# A nanobody on the surface of a DUF5642 protein

The surface covered by this nanobody consists of β-strands rich in glycine and aliphatic residues, bordered by loops, a helical stretch bearing aromatic side chains, and scattered charges. It belongs to a DUF5642 domain-containing protein from Mycobacteriaceae. All structures and binding outcomes described here are computational predictions, not measurements.

Target sequence: MVAALVLLAGSLAGCSTSETLTSGSPAASPDASPPPVDLARLADLKDDFPPGLTPEPAAPTKVGSKWAYLVGDIVSSGKPFNVDPPACRSLLQPVTADGDADKAGIGAGGPQPPLLGVGVTTPVSVPVPLPPTDCDRMTFEVEGAVPDGTVERLSAPTVDRATTYGLKVIYDAGVEYHYVAILDGRTYVEVVARMAPDFQPDPLLPDLLTKAVTAIRR

Starting nanobody (VHH) sequence: EVQLVESGGRLVRTGGSLRLSCAASGRHGVINIEGWFRQAPGKEREVVAAIVNKFGVTWHADFVKGRFTISRDNAKNTVYLQMNSLKPEDTAVYYCAAGSLWKYGDTKFYWGQGTQVTVSS

Residues are numbered sequentially along each chain, not by an antibody scheme. Every substitution is in the binder, and each round is compared with the baseline, the highest-ranking design up to that point.

## 1. p.Val57Trp

Binder Val57, in CDR2, rests on the target strand at Gly105, Ile106 and Gly107. Tryptophan here is strongly favored by the calculation and enters the baseline. The indole lies against target Ile106 and Gly107 and reaches Leu115. Glycines leave the face of a sheet exposed, and a broad, flat ring probably covers it better than valine can.

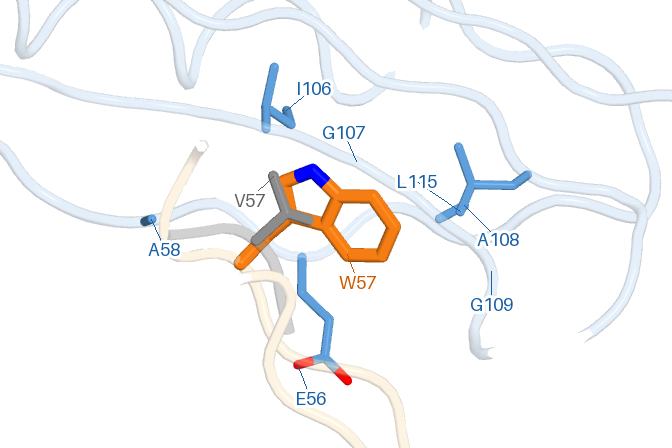
The p.Val57Trp site with target Ile106, Gly107 and Leu115, showing the old side chain in gray, the new one in orange and target residues in blue. Throughout, dashed lines are the polar contacts of just the one model drawn; only those that persist from model to model count as bonds in the text.

## 2. p.Asn32Leu/p.Lys54Leu

Binder Asn32 in CDR1 and Lys54 in CDR2 both touch target Leu70. The lysine also forms a hydrogen bond to the backbone of target Asp73 and a salt bridge with Glu190. The double substitution ranks lower and is dropped. Both leucines still meet Leu70, but the lysine's polar links are gone, a plausible cost that cannot be separated from the change at position 32.

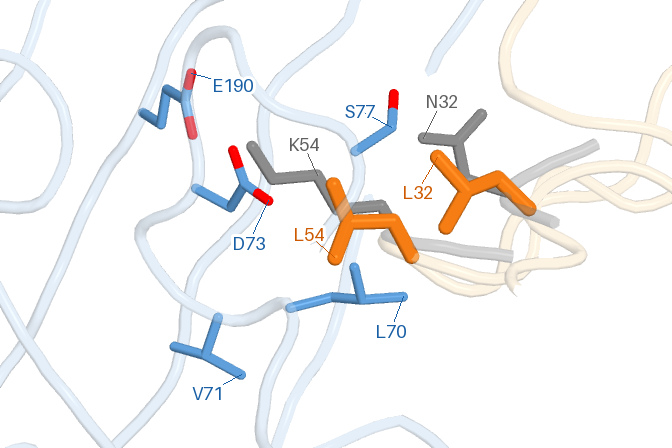
The p.Asn32Leu/p.Lys54Leu sites with target Leu70, Asp73 and Glu190.

## 3. p.Ile33Val/p.Phe55Asn

Binder Ile33 contacts target Pro111, while Phe55 in CDR2 covers target Gly119, Glu190 and Val192. This pair is predicted to be very harmful, so the baseline stands. The nanobody shifts, leaving Val33 without a stable partner and Asn55 beside target Pro147 and Tyr171. Losing the phenyl ring may unseat CDR2, although either substitution could contribute.

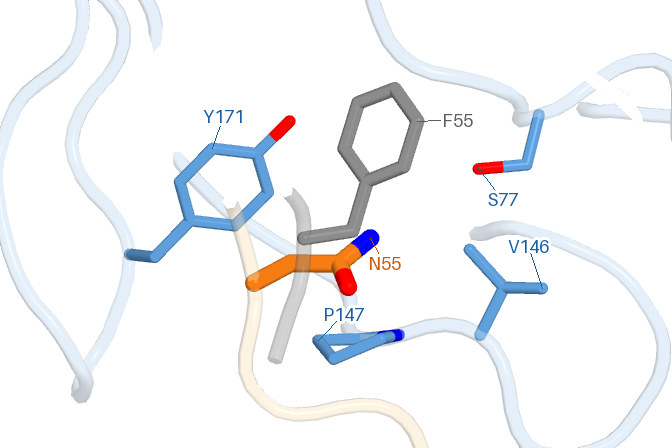
The p.Phe55Asn site near target Pro147 and Tyr171, with the old binder superimposed on the new pose.

## 4. p.Phe55Thr

Binder Phe55, lying over target Gly119, Glu190 and Val192, now changes alone. The variant ranks far lower and is set aside. No reliable placement emerges for it, so no new contacts can be assigned. A short, polar side chain presumably cannot stand in for the ring on this patch.

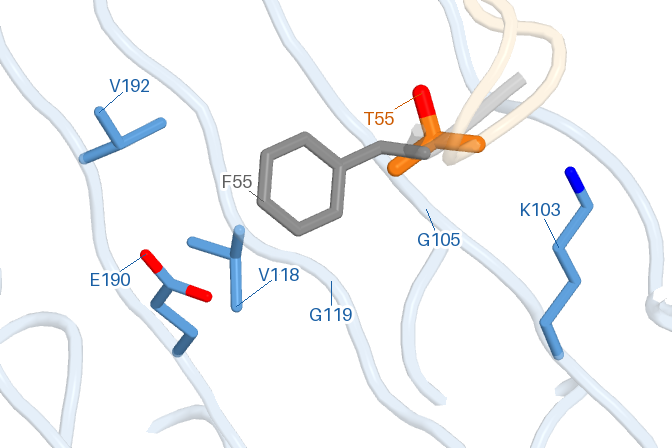
The p.Phe55Thr variant superimposed on the earlier design's pose, with target Gly119, Glu190 and Val192.

## 5. p.Asn53Tyr

Binder Asn53 leans against target Trp67 and hydrogen-bonds through its backbone to target Lys103. The calculation disfavors tyrosine, and asparagine stays. Both interactions survive, while binder Ile31 gains contact with Trp67 and binder Lys54 parts from target Leu70. The bulkier ring may disturb its neighbors, but the contacts offer no clear explanation.

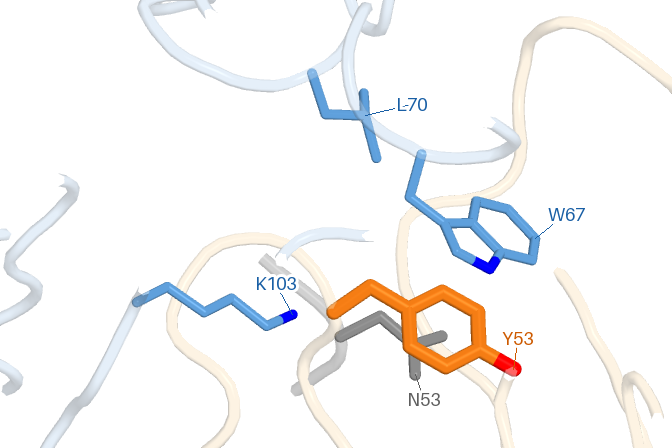
The p.Asn53Tyr site with target Trp67, Leu70 and Lys103.

## 6. p.Leu101Glu/p.Gly105Ile

In CDR3, binder Leu101 touches target Pro111 and Leu115, and binder Gly105 only grazes target Pro147 and Ala173. Together the substitutions rank higher, and both join the baseline.

Glu101 meets target Ser77 and hydrogen-bonds to it, despite the nearby negative charge of target Glu176. Ile105 has no persistent partner. Elsewhere, binder His60, Asn74 and Trp102 gain contacts, while binder Lys103 loses a hydrogen bond. The link to Ser77 may explain the gain, but neither substitution is tested alone.

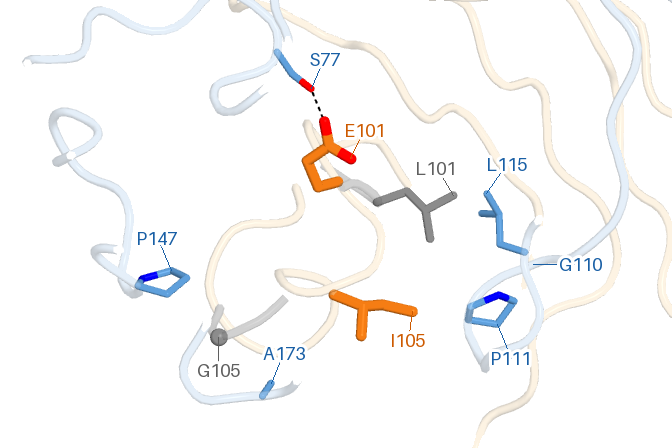
The p.Leu101Glu/p.Gly105Ile sites with target Ser77, Pro111, Leu115 and Pro147.

## 7. p.Trp102Met

Binder Trp102, in CDR3, spans target Gly110, Pro111 and Arg194. Methionine is predicted to be harmful and is not kept. Of these partners it retains only Pro111, though binder Lys103 now touches Arg194. A flexible, nonpolar chain seems a poor replacement for the wide face of an indole.

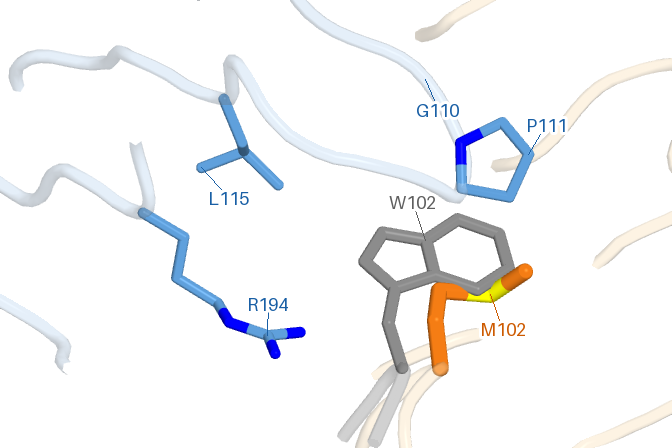
The p.Trp102Met site with target Gly110, Pro111 and Arg194.

## 8. p.Trp102Gly

Glycine removes the same binder side chain altogether from target Gly110, Pro111 and Arg194. This design ranks lower, leaving the baseline unchanged. The backbone of Gly102 hydrogen-bonds to Arg194, and binder Tyr104 and Ile105 find target Pro113 and Ala173, respectively. These adjustments may partly offset the missing ring.

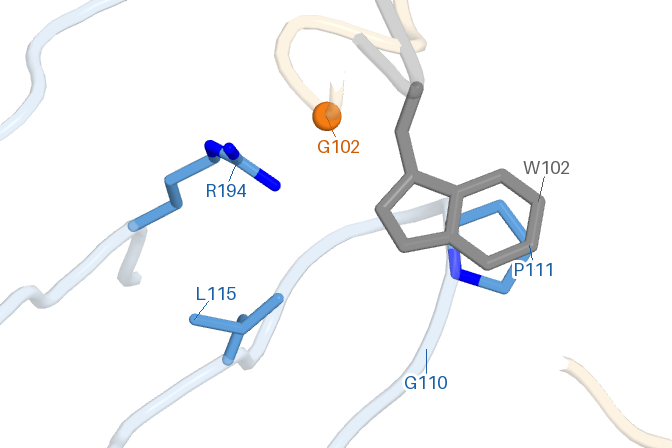
The p.Trp102Gly site with target Gly110, Pro111, Leu115 and Arg194.

## 9. p.Phe55Gly

Binder Phe55 gives up the ring that meets target Gly119, Glu190 and Val192. The calculation strongly disfavors the change, and phenylalanine remains. Gly55 makes no lasting contact, the nanobody moves, and its framework loses interactions with target Glu56 and Trp67. Together with the threonine result, this suggests that the ring helps to position the whole binder.

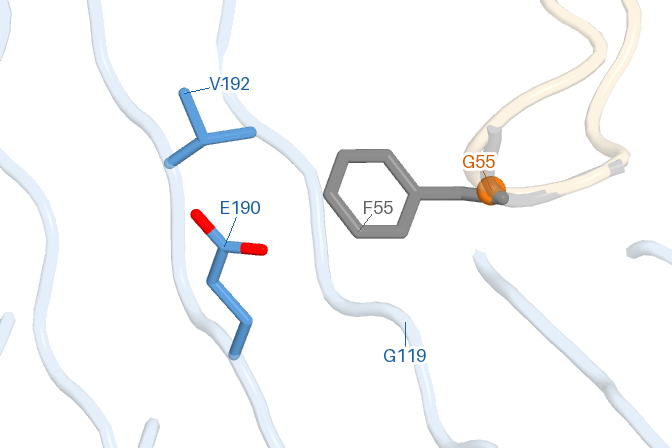
The p.Phe55Gly site with target Gly119, Glu190 and Val192.

## 10. p.Lys54Trp

Binder Lys54 runs along target Leu70 and hydrogen-bonds to the Asp73 backbone. With tryptophan, the design ranks far lower and is discarded. The indole touches target Leu70, Val71, Lys103 and Thr121, but the binder is displaced, the Asp73 bond disappears, and binder Asn53 loses its partners. The ring appears to gain local contacts at the expense of the surrounding fit.

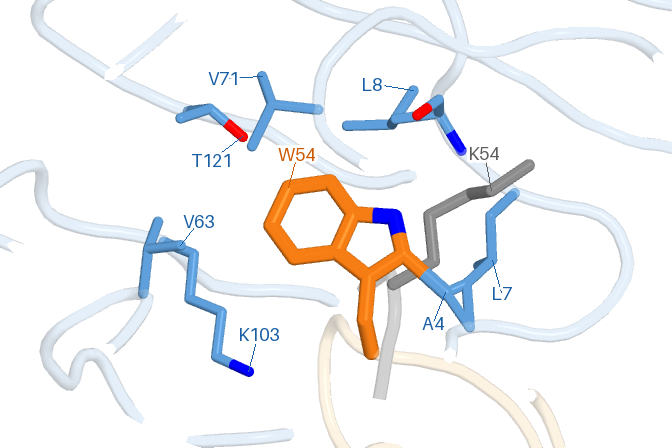
The p.Lys54Trp site with target Val71, Lys103 and Thr121.

## 11. p.Ser100Asn

Binder Ser100, in CDR3, hydrogen-bonds through its backbone to target Ser77. Asparagine is predicted to be harmless but ranks about level with serine, which is retained. Asn100 rests against Ser77 without that bond, suggesting some tolerance for small polar residues here.

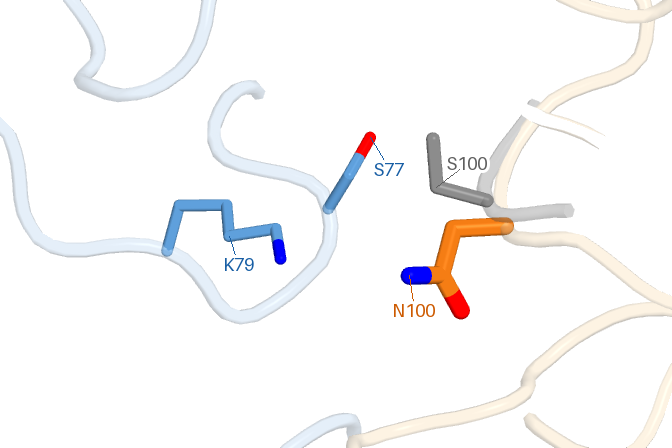
The p.Ser100Asn site with target Ser77 and Lys79.

## 12. p.Trp59Leu

Binder Trp59, in CDR2, lies on the target loop at Gly109, Gly110 and Pro111. Leucine is predicted to be helpful and is carried forward. It sits instead on the adjoining strand, at target Gly107 and Ala108. Binder Trp57 now reaches target Val118, and framework Lys65 engages target Thr54 and Glu56. The smaller side chain may let this flank of the nanobody settle closer to the sheet.

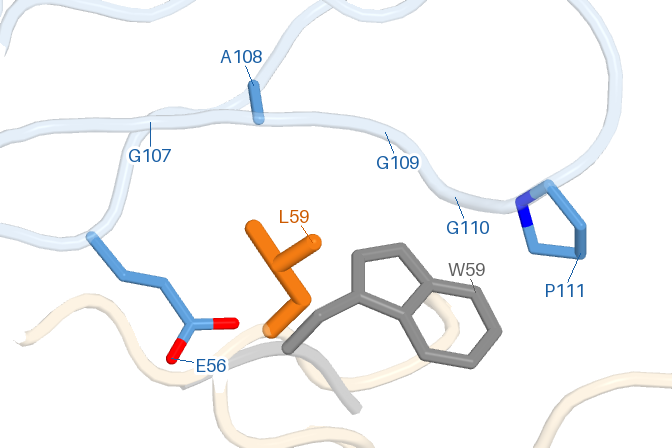
The p.Trp59Leu site with target Glu56 and the segment from Gly107 to Pro111.

## 13. p.Trp102Asn

In the current baseline, binder Trp102 contacts target Gly110, Pro111, Leu115 and Arg194. Asparagine ranks far lower and is rejected. It merely brushes target Ser77 in a shifted complex, where binder Val30 and Asn32 lose contacts with the target loop from Ser77 to Lys79. Loss of the indole is again the likely cause. The drop exceeds that for glycine, but the baselines differ, so the two are not directly comparable.

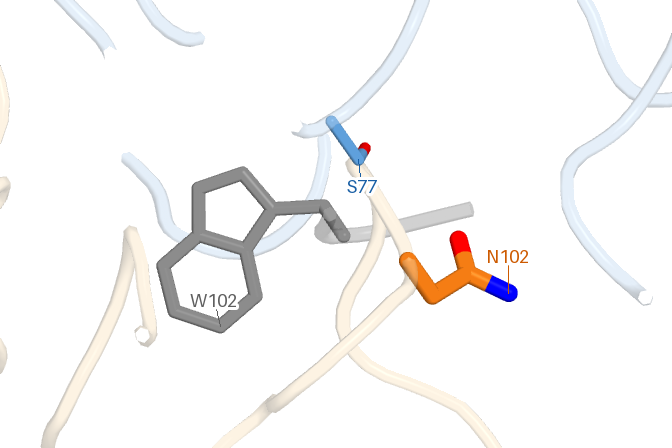
The p.Trp102Asn site near target Ser77, with the old binder superimposed on the new pose.

## 14. p.Trp57Tyr/p.Tyr104Ile

Binder Trp57 covers target Gly105 to Gly107, Leu115, Gly117 and Val118, and hydrogen-bonds to the Val118 backbone. Binder Tyr104 touches and hydrogen-bonds to target Asp148. The combination is strongly disfavored by the calculation, and neither substitution is kept.

Tyr57 stays on the sheet but loses Leu115 and Val118, while Ile104 trades Asp148 for target Pro147. Each site gives up a hydrogen bond, so both may share in the penalty.

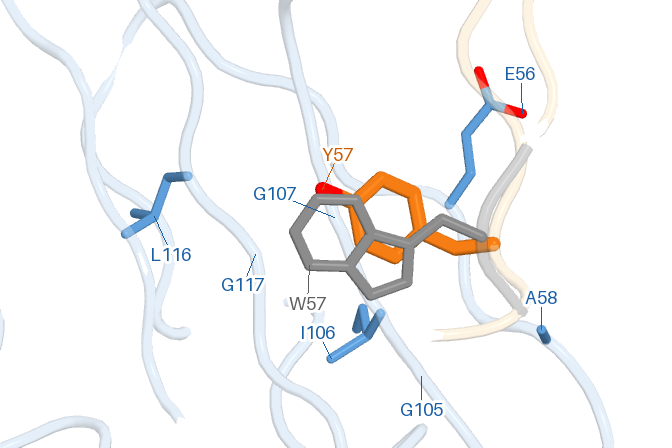
The p.Trp57Tyr site with target Gly105, Ile106, Gly107 and Gly117.

## 15. p.Lys54Arg/p.Lys103Leu

Binder Lys54 touches target Leu70 and hydrogen-bonds to Ser77 and the Asp73 backbone. Binder Lys103 lies against target Phe140 and Tyr171, hydrogen-bonds to the Val75 backbone and pairs with Glu176. Replacing both is predicted to be very harmful, and the lysines stay.

Arg54 loses the Ser77 bond but keeps its other partners, adding target Ile74 and a salt bridge to Glu190. Leu103 scarcely reaches the target. The contacts point toward position 103, whose positive charge may also ease the approach of binder Glu101 to target Glu176, but the round does not isolate it.

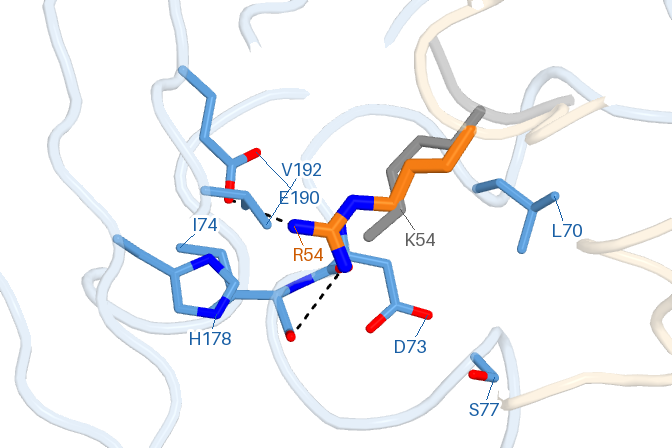
The p.Lys54Arg site with target Leu70, Asp73, Ile74 and Glu190.

## 16. p.Val30Phe/p.Trp102Lys

Binder Val30, in CDR1, nestles against target Tyr69, Ser77, Gly78 and Lys79, while binder Trp102 covers target Gly110, Pro111, Leu115 and Arg194. The variant ranks lower, and the baseline holds. In an altered pose, Phe30 makes only glancing contact and Lys102 lies by target Ala145. Phenylalanine may be too bulky for its site, and lysine may be ill suited beside Arg194, but their separate effects are unknown.

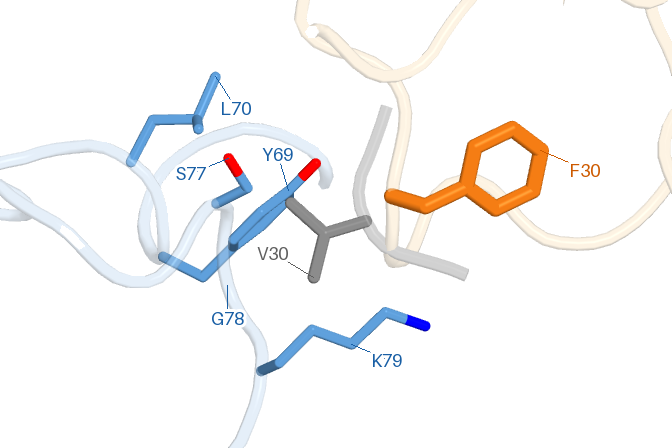
The p.Val30Phe site with target Tyr69, Ser77, Gly78 and Lys79.

## 17. p.Asn32Phe

Binder Asn32 touches target Leu70 and Ser77 and hydrogen-bonds to the serine. Phenylalanine is heavily disfavored and is not adopted. It keeps only Leu70, the nanobody shifts, and binder Val30 and Lys54 also lose contacts with the Ser77 loop. A large nonpolar ring probably disrupts a polar junction that accommodates a small amide.

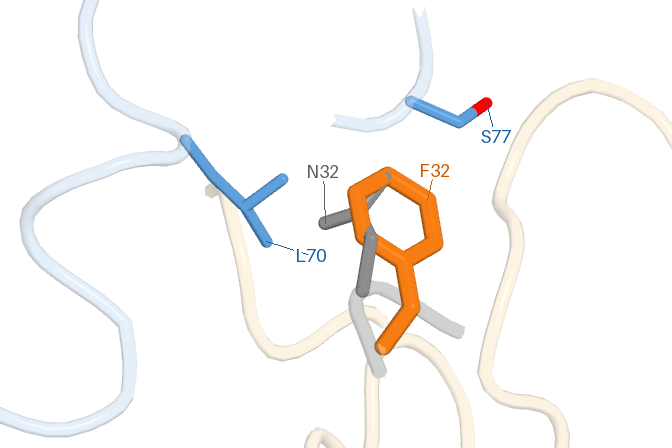
The p.Asn32Phe site with target Leu70 and Ser77.

## 18. p.Trp57Ala

Binder Trp57 bridges the target strands carrying Ile106 and Val118. Trimming it to alanine gives a design that ranks far lower, so tryptophan is retained. Ala57 touches only Ile106, and nearby binder Leu59 loses target Gly107. As in the comparison with valine, broad coverage of the sheet appears to matter.

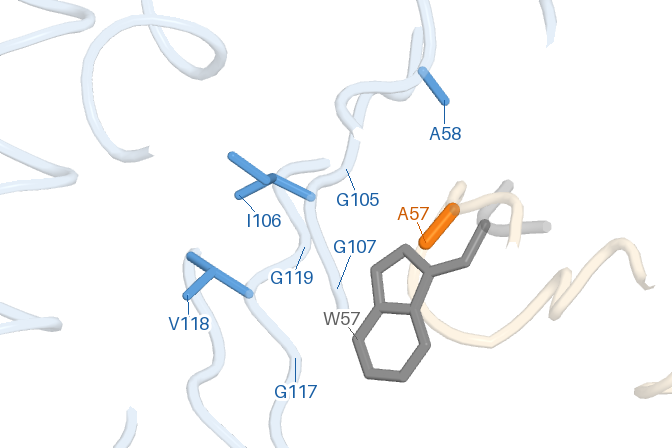
The p.Trp57Ala site with target Gly105, Ile106, Gly107 and Val118.

## The resulting design and the target's preferences

The best design overall is the baseline from round 12, p.Trp57 having been joined by substitutions at positions 59, 101 and 105. In full it is p.Val57Trp/p.Trp59Leu/p.Leu101Glu/p.Gly105Ile. It ranks far higher than the start, and its interface is predicted with confidence.

Final nanobody sequence: EVQLVESGGRLVRTGGSLRLSCAASGRHGVINIEGWFRQAPGKEREVVAAIVNKFGWTLHADFVKGRFTISRDNAKNTVYLQMNSLKPEDTAVYYCAAGSEWKYIDTKFYWGQGTQVTVSS

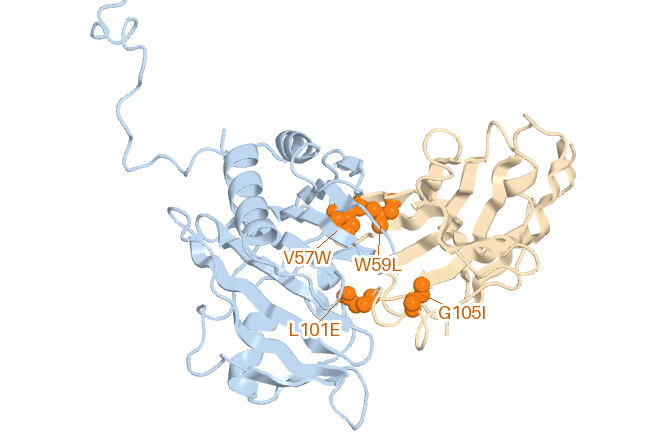
The whole final complex, with the target in pale blue, the binder in pale orange and the side chains that differ from the start as orange spheres.

The predictions chiefly favor aromatic side chains over the target's glycine-rich surface. Binder Phe55 covers target Gly119 and Val192, binder Trp57 spans the neighboring strands, and binder Trp102 lies between the target's Pro111 loop and Arg194. Every variant that replaces one of these rings ranks lower. Size alone is no guide, however, since leucine is preferred to tryptophan at binder position 59.

Around the target loop from Asp73 to Lys79, the favored binder offers a compact Val30, a small hydrogen-bonding Asn32, and long, positively charged side chains at 54 and 103. Glu101 is favored in company with Ile105, and position 100 accepts serine or asparagine. The evidence for positions 30, 101, 103 and 105, as for the bond from binder Tyr104 to target Asp148, comes only from paired substitutions.

The calculations advise against shrinking the aromatic anchors, introducing bulky rings at binder positions 32, 53 or 54, and exchanging the polar links around that loop for nonpolar contact alone.